The target is a DUF2799 domain-containing protein from Vibrionales.

Target sequence: MRKTIVVGLLIGLAGCAASTQQLAEDGDWSEIGYRDGLRGQTQRSYSALNKFGQANQADYDQGYLKGVAEYCNPDHAYQIGLSGFNYEGVCEGTEEAQRFRMEWQRGWADSNN

Starting antibody Fv, heavy chain (HC) and light chain (LC), each numbered sequentially: VH: EVQLQQSGAELVKPGASVKLSCTASGFTSTNSSIHWVKQRPEQGLEWIGRIYLRNGKTRYDPKFQGKATITADTSSNSAYLQVSSLTSEDTAVYYCARIYDQFLILKYWGQGTSVTVSS VL: DIQMTQTTSSLSASLGDRVTISCRASQDINRYLNWYQQKPDGTVKLLIYYASKLQSGVPSRFSGSGSGTDYSLTISNLEQEDVATYFCQQSYEYPLTFGGGTKLEIK

Modelled complex:
Amino acid sequence: MRKTIVVGLLIGLAGCAASTQQLAEDGDWSEIGYRDGLRGQTQRSYSALNKFGQANQADYDQGYLKGVAEYCNPDHAYQIGLSGFNYEGVCEGTEEAQRFRMEWQRGWADSNN
Amino acid sequence: EVQLQQSGAELVKPGASVKLSCTASGFTSTNSSIHWVKQRPEQGLEWIGRIYLRNGKTRYDPKFQGKATITADTSSNSAYLQVSSLTSEDTAVYYCARIYDQFLILKYWGQGTSVTVSS
Amino acid sequence: DIQMTQTTSSLSASLGDRVTISCRASQDINRYLNWYQQKPDGTVKLLIYYASKLQSGVPSRFSGSGSGTDYSLTISNLEQEDVATYFCQQSYEYPLTFGGGTKLEIK
């Protein structure tokens, strides 16, 4: 019902199905999408979303695009790579895609040397 | 939810080695790293190094090169810290910590393992 | 290596006070600065990340600010449970480094 929309969005609250299941039961599909996008994960299919309940794809997609827009900040890309996290390519097609990828690659190389 | 459980306290003699363990439960993604942090009595925190769970690659603070060795066993979700050639300066509490999804943010901390080096 | 300095090693305050703990980096760390709380029993918890973002489950009386080389942690409306040592830590580059800590006591 009243949920804290958590500003700490670069760190996922849910690493487990139960947290996503609760958002789905609450009908908050935009928050599920937002978390996926903010984590740099590829967009979920309709069938994958329906495993949690009757999915609102439009709300999910809207939240997802918002999350991706925040994820695709090149100023954070070096740190994402430095942490050893893969880049799944979700920023491709944006104005900032090339810079994001270059900075991510630099951080990833520094993490793995 | 996510817990890091560390091995028990150690009382060891100078010159010996000790191997400490850190086991993760509740969150098993290998897309993460385990970090080790040292705290001497009444002193601050020192980062020792980390291991990336996916490929086993390590990174150390130069001060601990040759002194500390970090390893991991992904099948048991465990990481290990070996401290060799122990001296009184190695008497400390050793913490493991795990980063959270992205960035080098040490969100999940173990309870710490006390190591006492006594002559 | 980036040196992190907390010049105040010990701080005494009263319940309800507002306290500010400072942290300085030896170079610009672009807000990659985290704050941790270590309770007297040794338990360590993340409070603030990326200079000002509040970790989930942390009371809103904690806040962080700063940029460049100068950062601070503010605790408003001080409570007994806030008795702890507070550490800043830069995550801008390896090796990760911590400030020396600021021990907060209630008088």

Every structure and binding outcome described here is computed; nothing has been measured.

## HC Gln102 to proline, LC Tyr92 to glutamine

Problem: What happens with proline in place of HC Gln102, in CDR-H3, and glutamine in place of LC Tyr92, in CDR-L3?

Solution: The variant comes out ahead in the prediction and becomes the parent sequence. HC Gln102 hydrogen-bonds to the backbone of target Arg39 and packs against target Tyr71. HC Pro102 gives up that bond but packs against target Arg39, Tyr71, Ile80 and Phe85, and its backbone bonds to target Ser83. LC Gln92 keeps the backbone hydrogen bond to target Gln79 that LC Tyr92 made. A nonpolar residue probably suits the greasy, aromatic surroundings of position 102, though the two mutations are not separated.

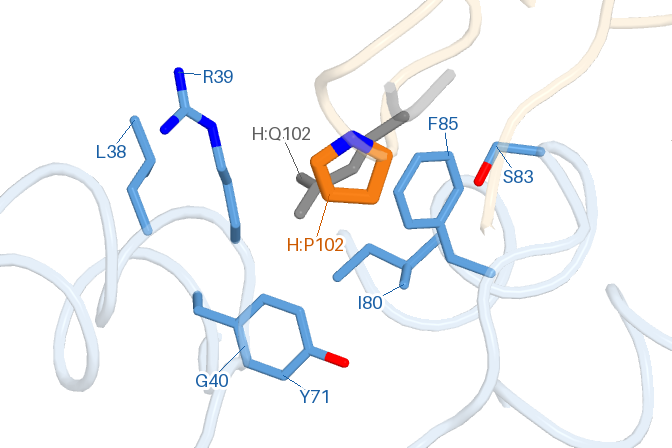
Proline in place of HC Gln102, with the old side chain gray, the new one orange and target residues, including Arg39, Tyr71, Ile80 and Phe85, blue. Here and below, any dashes link polar atoms that lie close in one sampled model; a bond that most other predictions lack is treated as absent in the text.

## LC Tyr32 to tryptophan

Problem: How does the parent respond to tryptophan in place of LC Tyr32, in CDR-L1?

Solution: This mutation is predicted to improve binding, and it is carried forward. LC Tyr32 hydrogen-bonds to target His76 and to the backbone of target Asp75, and packs against target Gln79. LC Trp32 has neither bond, but lies against both target His76 and Gln79. The likely gain is its larger aromatic surface. The pose also shifts: HC Leu104 picks up a backbone hydrogen bond to target Gln79, while LC Gln92 loses its own.

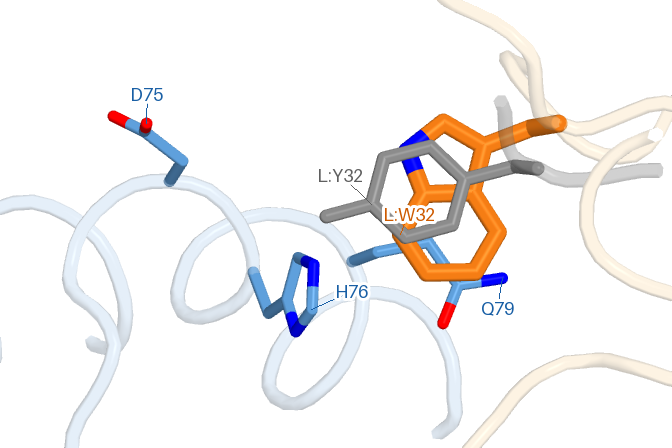
Tryptophan in place of LC Tyr32, near target Asp75, His76 and Gln79.

## HC Arg50 to glycine

Problem: Can position 50, in CDR-H2, do without a side chain, with glycine in place of HC Arg50?

Solution: The variant scores far below the parent, which stays in place. In the parent, HC Arg50 hydrogen-bonds to the backbone of target Ser111. Glycine has no side chain with which to make that bond, which may explain much of the drop. The model offers no trustworthy pose for the variant, so its new contacts cannot be read.

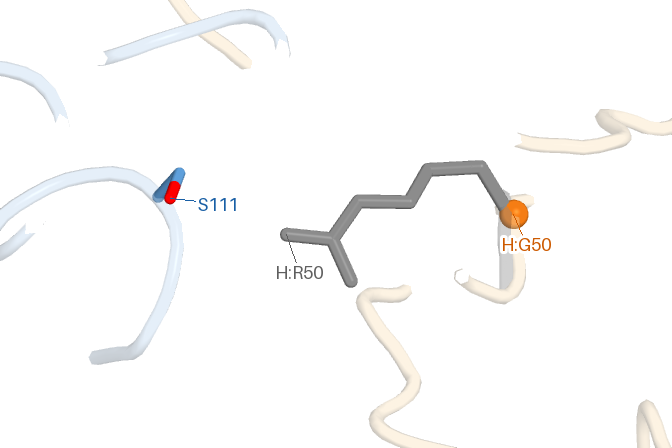
Glycine in place of HC Arg50, laid onto the parent's pose, with target Ser111.

## HC Asn31 to histidine, HC Phe103 to glutamate, LC Tyr50 to glutamine, LC Ser56 to glutamate

Problem: What do four mutations do together: histidine in place of HC Asn31 (CDR-H1), glutamate in place of HC Phe103 (CDR-H3), and glutamine and glutamate in place of LC Tyr50 and LC Ser56 (both CDR-L2)?

Solution: Together they are predicted to impair binding severely, and none is kept. In the parent, HC Asn31 packs against target Phe85, HC Phe103 against target Ile80 and LC Tyr50 against target His76, while LC Ser56 hydrogen-bonds to the backbone of target Gly15. The variant's placement is too uncertain to show what replaces these. Putting a charged residue where HC Phe103 met nonpolar Ile80 is a plausible contributor, but the blame cannot be divided.

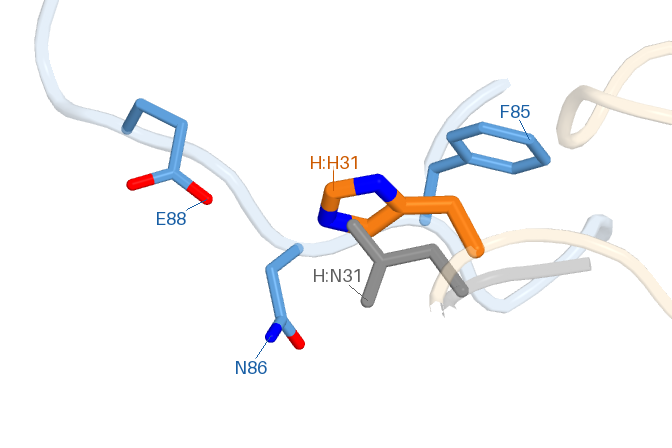
Histidine in place of HC Asn31, laid onto the parent's pose, with target Phe85, Asn86 and Glu88.

## HC Ser32 to valine, HC Arg50 to lysine

Problem: Does lysine in place of HC Arg50 preserve what arginine does, when valine also replaces HC Ser32 in CDR-H1?

Solution: The pair is a much poorer predicted binder, so the parent stands. HC Lys50 still hydrogen-bonds to target Ser111, though no longer to its backbone, and HC Val32 loses a glancing contact with target Phe85. The pose moves, bringing a new salt bridge from HC Arg54 to target Glu88 but costing LC Trp32 its packing on target His76. Positive charge at position 50 is evidently not enough here; beyond that, the contacts do not settle the cause.

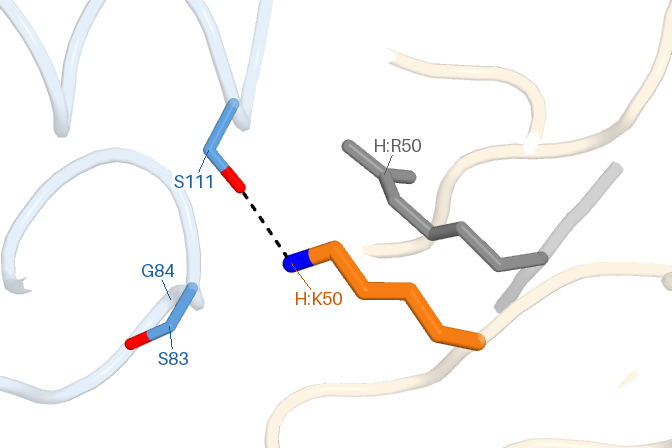
Lysine in place of HC Arg50, near target Ser83, Gly84 and Ser111.

## HC Tyr52 to histidine, HC Lys57 to asparagine

Problem: What changes with histidine in place of HC Tyr52 and asparagine in place of HC Lys57, both in CDR-H2?

Solution: In silico the variant runs level with the parent, which is retained. HC His52 keeps the packing on target Gly84 and the hydrogen bond to target Ser111, but loses tyrosine's bond to the backbone of target Leu82 and its packing on target Ser83. HC Asn57 packs against and hydrogen-bonds to target Asn112, which HC Lys57 only grazed. These losses and gains may offset each other.

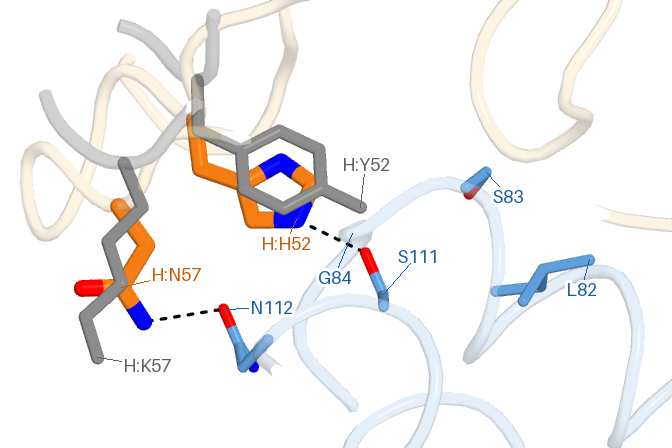
Histidine in place of HC Tyr52 and asparagine in place of HC Lys57, near target Leu82, Ser83, Gly84, Ser111 and Asn112.

## HC Tyr52 to histidine, HC Tyr100 to glutamate

Problem: What if the histidine in place of HC Tyr52 is paired instead with glutamate in place of HC Tyr100, in CDR-H3?

Solution: The prediction again shows no real difference, and neither mutation is adopted. HC His52 keeps and loses the same contacts as before. HC Tyr100 has no steady contact with the target, and HC Glu100 only skims target Arg39 and Phe85. Opposite charges could favor glutamate near Arg39, but no salt bridge forms in this model.

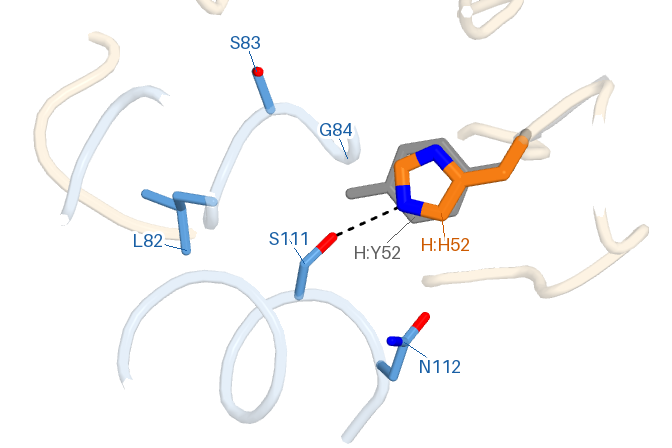
Histidine in place of HC Tyr52, near target Leu82, Ser83, Gly84, Ser111 and Asn112.

## HC Asn31 to phenylalanine

Problem: Would an aromatic residue help beside target Phe85, with phenylalanine in place of HC Asn31?

Solution: The variant underperforms in silico, and HC Asn31 stays. Both the old and the new side chain pack against target Phe85, although the pose shifts around them. The contacts therefore do not explain the decline; they show only that a larger aromatic surface brings no predicted benefit here.

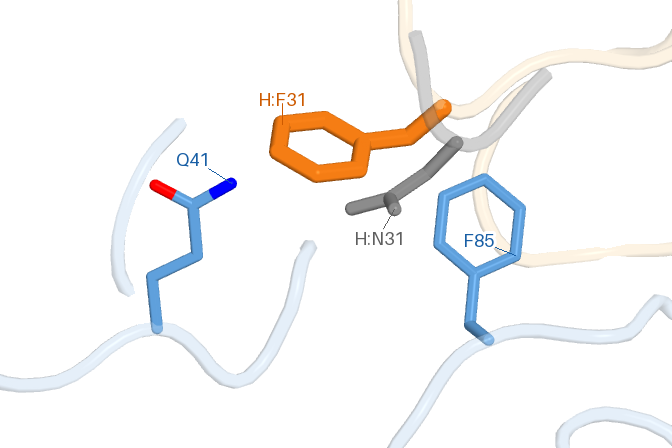
Phenylalanine in place of HC Asn31, with the old binder laid onto the new pose, near target Gln41 and Phe85.

## HC Ser32 to tyrosine

Problem: What does tyrosine in place of HC Ser32, next door in CDR-H1, do?

Solution: It is a poorer predicted binder than the parent, which continues unchanged. HC Ser32 has only a light touch on target Phe85, and HC Tyr32 has no steady contact at all. Elsewhere the model gains hydrogen bonds from HC Tyr52 and HC Lys57 to the backbones of target Ser83 and Asn112. Those gains run against the outcome, so the contacts leave it unexplained.

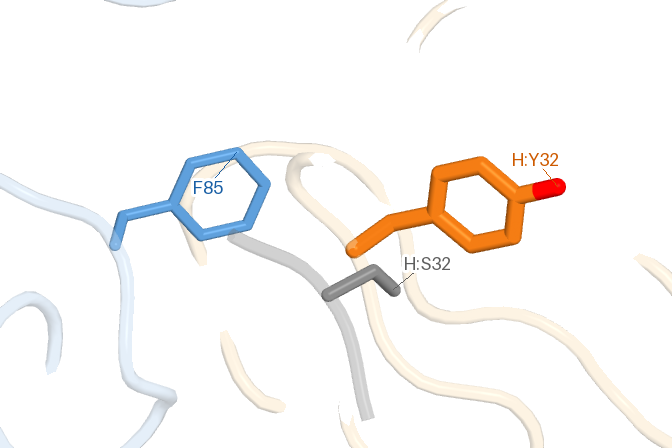
Tyrosine in place of HC Ser32, near target Phe85.

## HC Arg54 to glycine, HC Lys57 to aspartate, HC Asp101 to glutamine, LC Trp32 to arginine

Problem: How does the interface take four mutations that alter charge or aromaticity: glycine in place of HC Arg54 and aspartate in place of HC Lys57 (CDR-H2), glutamine in place of HC Asp101 (CDR-H3), and arginine in place of LC Trp32 (CDR-L1)?

Solution: The variant falls far behind in the prediction, and all four are dropped. In the parent, LC Trp32 packs against target His76 and Gln79, and HC Asp101 against target Phe85; HC Arg54 and HC Lys57 make only marginal contacts. No dependable pose emerges for the variant. Losing tryptophan's aromatic surface may matter, but no single mutation can be held responsible.

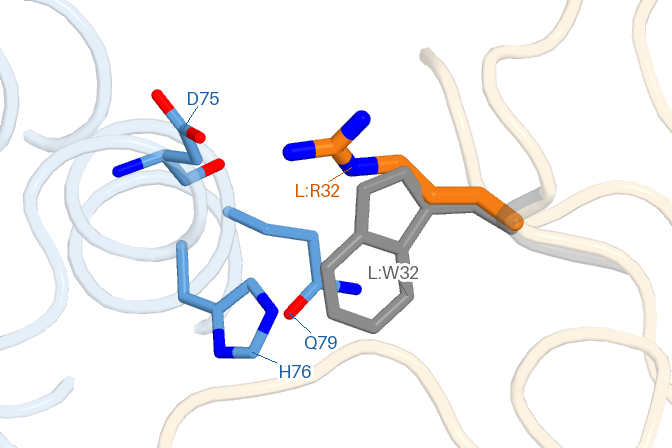
Arginine in place of LC Trp32, laid onto the parent's pose, near target Asp75, His76 and Gln79.

## HC Pro102 to leucine

Problem: Is proline itself needed at position 102, or will leucine in place of HC Pro102 serve?

Solution: Leucine scores about the same, and the parent keeps its proline. Both residues pack against target Arg39, Tyr71, Ile80 and Phe85, and both make the backbone hydrogen bond to target Ser83. The shared nonpolar character probably accounts for the similar result, even though the pose shifts and LC Trp32 loses its packing on target His76.

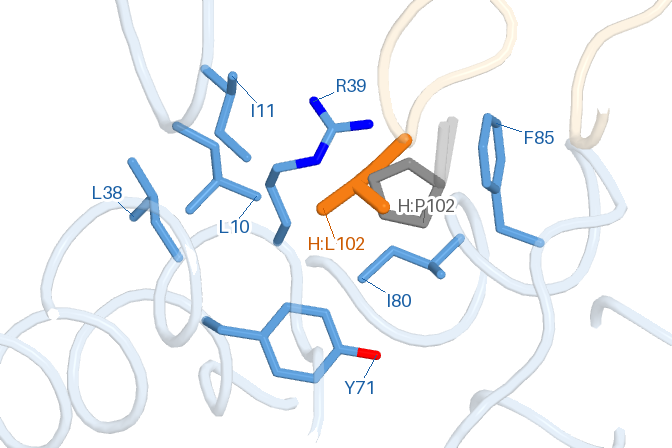
Leucine in place of HC Pro102, near target residues including Arg39, Tyr71, Ile80 and Phe85.

## HC Ile99 to aspartate

Problem: Can a charged residue sit at position 99 of CDR-H3, with aspartate in place of HC Ile99?

Solution: The mutation is predicted to impair binding badly and is not kept. HC Ile99 packs against target Phe85 in the parent. Swapping a nonpolar side chain for a negatively charged one beside that aromatic ring is a likely problem, though the variant has no reliable pose in which to check it.

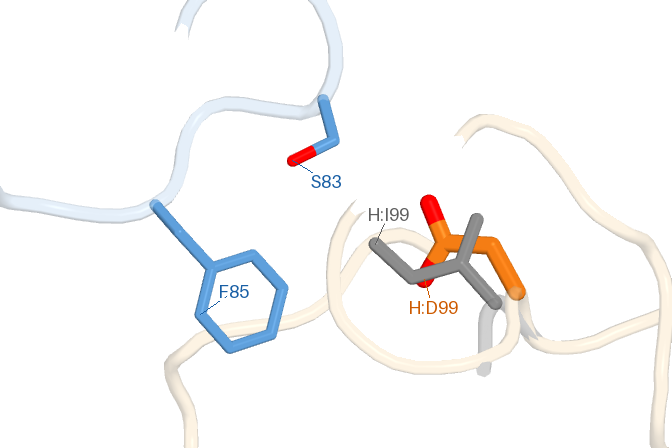
Aspartate in place of HC Ile99, laid onto the parent's pose, near target Ser83 and Phe85.

## HC Tyr52 to histidine, HC Lys57 to asparagine, HC Tyr100 to glutamate, HC Tyr108 to arginine

Problem: What happens when histidine in place of HC Tyr52, asparagine in place of HC Lys57 and glutamate in place of HC Tyr100 come together, along with arginine in place of HC Tyr108 in CDR-H3?

Solution: This combination outperforms the parent in silico and replaces it. HC His52 again keeps target Gly84 and Ser111, and HC Asn57 packs against target Asn112. HC Glu100 and HC Arg108 make only glancing contacts. Elsewhere, HC Asp101 trades packing on target Phe85 for a salt bridge with target Arg39, and HC Phe103 gains packing on target His76. The salt bridge may contribute, but whether the gain comes from HC Arg108 or from the combination is unresolved.

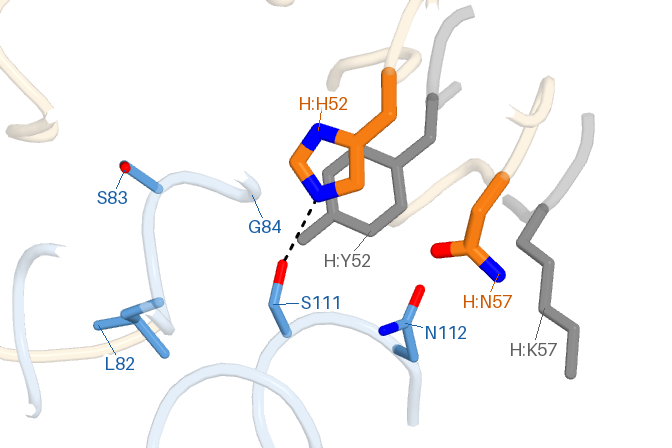
Histidine in place of HC Tyr52 and asparagine in place of HC Lys57, near target Leu82, Ser83, Gly84, Ser111 and Asn112.

## HC Asp101 to glutamate, HC Phe103 to valine, LC Glu93 to methionine, LC Tyr94 to leucine

Problem: How much do side-chain size and shape matter, with glutamate in place of HC Asp101, valine in place of HC Phe103, and methionine and leucine in place of LC Glu93 and LC Tyr94 in CDR-L3?

Solution: The variant scores below the parent, which remains. HC Glu101 keeps the charge but loses the salt bridge with target Arg39. HC Val103 merely brushes target Ser83, where HC Phe103 packed against target His76, Gln79 and Ile80. LC Leu94 still packs on target Leu82 but loses tyrosine's hydrogen bond to that residue's backbone; LC Met93 changes little. Valine's smaller surface is one likely cost among several.

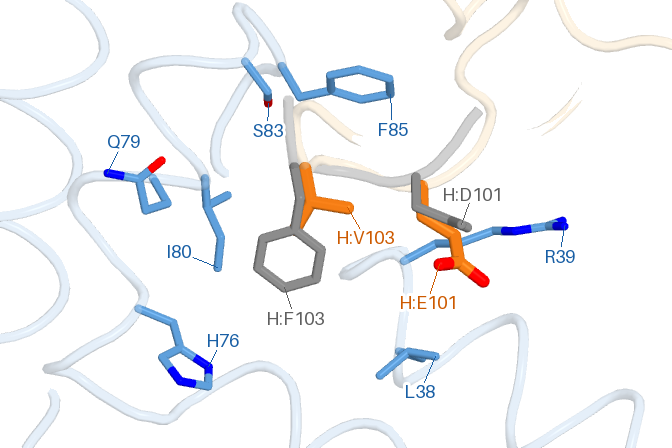
Valine in place of HC Phe103 and glutamate in place of HC Asp101, near target residues including Arg39, His76, Gln79 and Ile80.

## HC Ile34 to valine, HC Ile99 to threonine, LC Ser91 to isoleucine, LC Glu93 to glycine

Problem: What do valine in place of HC Ile34 (CDR-H1), threonine in place of HC Ile99 (CDR-H3), and isoleucine and glycine in place of LC Ser91 and LC Glu93 (CDR-L3) do together?

Solution: The variant is a far better predicted binder and becomes the parent sequence. Its direct contacts hardly suggest this: HC Thr99 only grazes target Phe85, where HC Ile99 packed on it and on target Ser83. LC Ile91 keeps its backbone hydrogen bond to target Gln79, HC Val34 touches nothing, and LC Gly93 remains marginal. But the pose shifts, so that HC Ser33 and HC His52 pack on target Phe85 and HC Arg50 hydrogen-bonds to the backbone of target Ser83. This fuller cover of a nonpolar ring may help; which mutation brings it about is unknown.

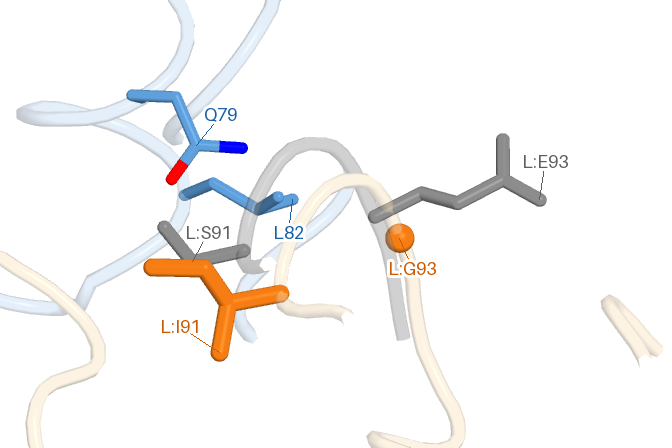
Isoleucine in place of LC Ser91 and glycine in place of LC Glu93, near target Gln79 and Leu82.

## HC Asn57 to aspartate, LC Ser56 to methionine, LC Gly93 to isoleucine, LC Tyr94 to phenylalanine

Problem: What follows from aspartate in place of HC Asn57 (CDR-H2), methionine in place of LC Ser56 (CDR-L2), and isoleucine and phenylalanine in place of LC Gly93 and LC Tyr94 (CDR-L3)?

Solution: Predicted binding drops sharply, and the parent is kept. HC Asn57 packs against target Trp108 and Ser111 and hydrogen-bonds to Ser111; HC Asp57 just skims target Asn112. LC Phe94 still packs on target Leu82 but, lacking tyrosine's hydroxyl, loses the hydrogen bond to its backbone. LC Met56 gains packing on target Ala17. The pose also gives up the packing of HC Ser33 and HC His52 on target Phe85. Lost polar contacts probably contribute, in shares that cannot be assigned.

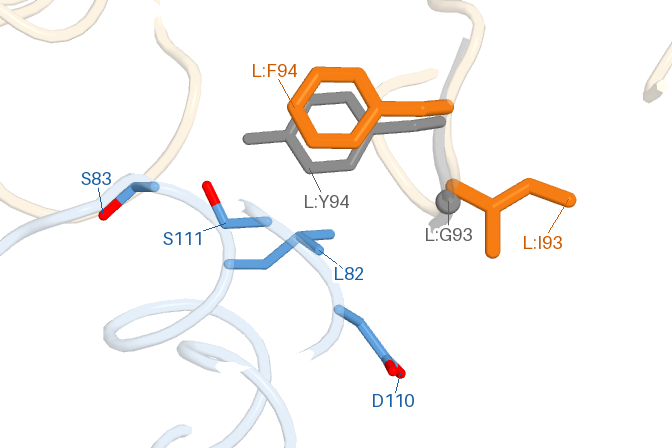
Phenylalanine in place of LC Tyr94 and isoleucine in place of LC Gly93, near target Leu82, Ser83, Asp110 and Ser111.

## HC Glu100 to proline, HC Asp101 to asparagine

Problem: Does the parent depend on its neighboring acids in CDR-H3, with proline in place of HC Glu100 and asparagine in place of HC Asp101?

Solution: The variant comes out far behind in the prediction, so both acids stay. Each forms a salt bridge with target Arg39 in the parent. HC Pro100 has no steady contact, and HC Asn101 packs on target Phe85 instead. Removing both negative charges facing a positive arginine is a likely cause, although the pose also shifts and HC Ser33 leaves target Phe85.

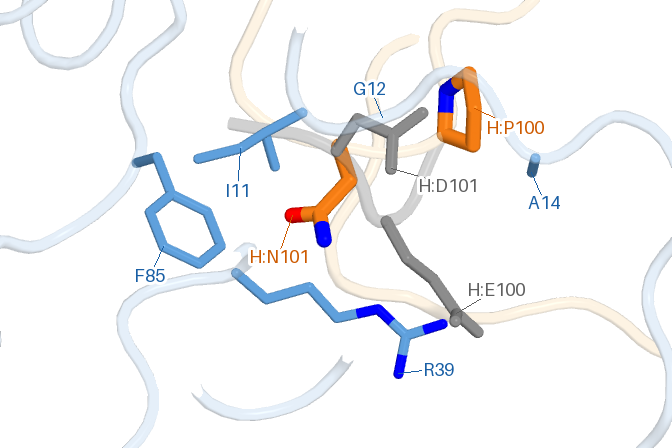
Asparagine in place of HC Asp101 and proline in place of HC Glu100, near target residues including Arg39 and Phe85.

## HC Asn57 to serine, HC Phe103 to serine

Problem: Can small serines stand in for HC Asn57 in CDR-H2 and HC Phe103 in CDR-H3?

Solution: The double variant scores far below the parent, which is left unchanged. HC Ser57 loses all steady contact, including the packing on target Trp108 and Ser111. HC Ser103 only brushes target Gln79, Ser83 and Phe85, whereas HC Phe103 packed on target Ile80. Less side-chain surface at both positions is the likely reason, but the two effects are not separated.

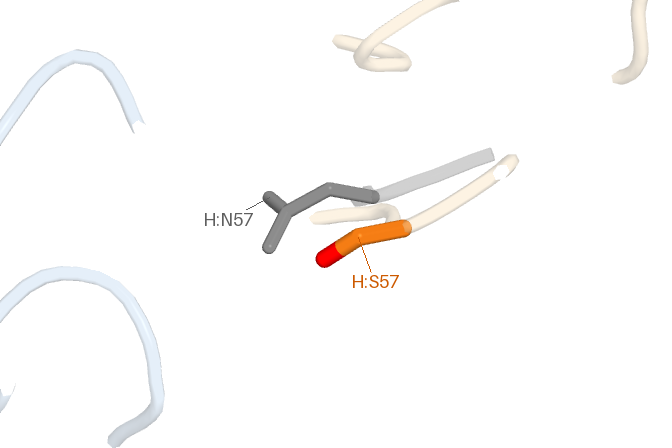
Serine in place of HC Asn57, with the old binder laid onto the new pose and no target residue close enough to be drawn.

## The final design

The overall best is the parent left standing: the variant that brought in HC Val34, HC Thr99, LC Ile91 and LC Gly93. It is predicted to bind far better than the starting antibody.

Final sequence: VH: EVQLQQSGAELVKPGASVKLSCTASGFTSTNSSVHWVKQRPEQGLEWIGRIHLRNGNTRYDPKFQGKATITADTSSNSAYLQVSSLTSEDTAVYYCARTEDPFLILKRWGQGTSVTVSS VL: DIQMTQTTSSLSASLGDRVTISCRASQDINRWLNWYQQKPDGTVKLLIYYASKLQSGVPSRFSGSGSGTDYSLTISNLEQEDVATYFCQQIQGYPLTFGGGTKLEIK

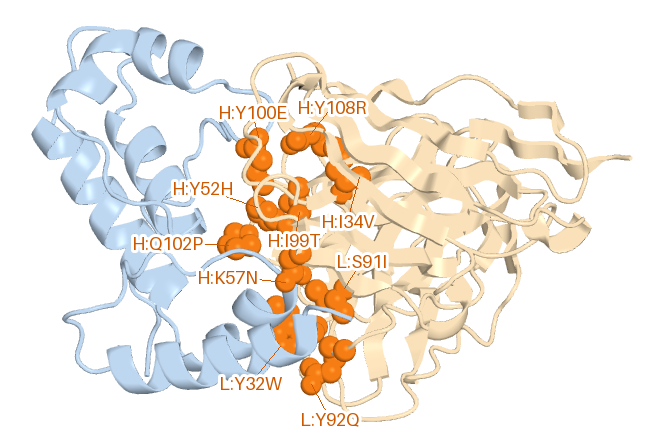
The whole final complex, with the target pale blue, the binder pale orange and the side chains that differ from the start shown as orange spheres.

## What this target wants from a binder

The predictions favor a heavy chain that surrounds target Phe85 and meets target Arg39 with negative charge. Position 102 of HC wants a nonpolar residue, with proline and leucine about equal. HC Asp101 and HC Glu100 are best kept as the pair facing Arg39; every replacement tried once they were in place came in a losing combination. HC Phe103 looks valuable as a large aromatic, since glutamate, valine and serine all appeared in losing variants, though never alone.

In CDR-H2, HC Arg50 deserves protection: glycine alone is heavily penalized, and lysine fails alongside another mutation. Position 52 accepts tyrosine or histidine. Asparagine suits position 57 in the final pose, while aspartate and serine appear only in losing combinations. In CDR-H1, HC Asn31 and HC Ser32 are better left alone than made aromatic. Position 99 should avoid aspartate; threonine is at least compatible with the best design.

On the light chain, tryptophan at position 32 is the clearest single gain, lying against target His76 and Gln79. LC Tyr94 appears worth keeping for both its ring and its hydroxyl, though its replacements were never tested alone. The broad caution is to avoid placing charge against the nonpolar patches or trimming the large side chains that cover them.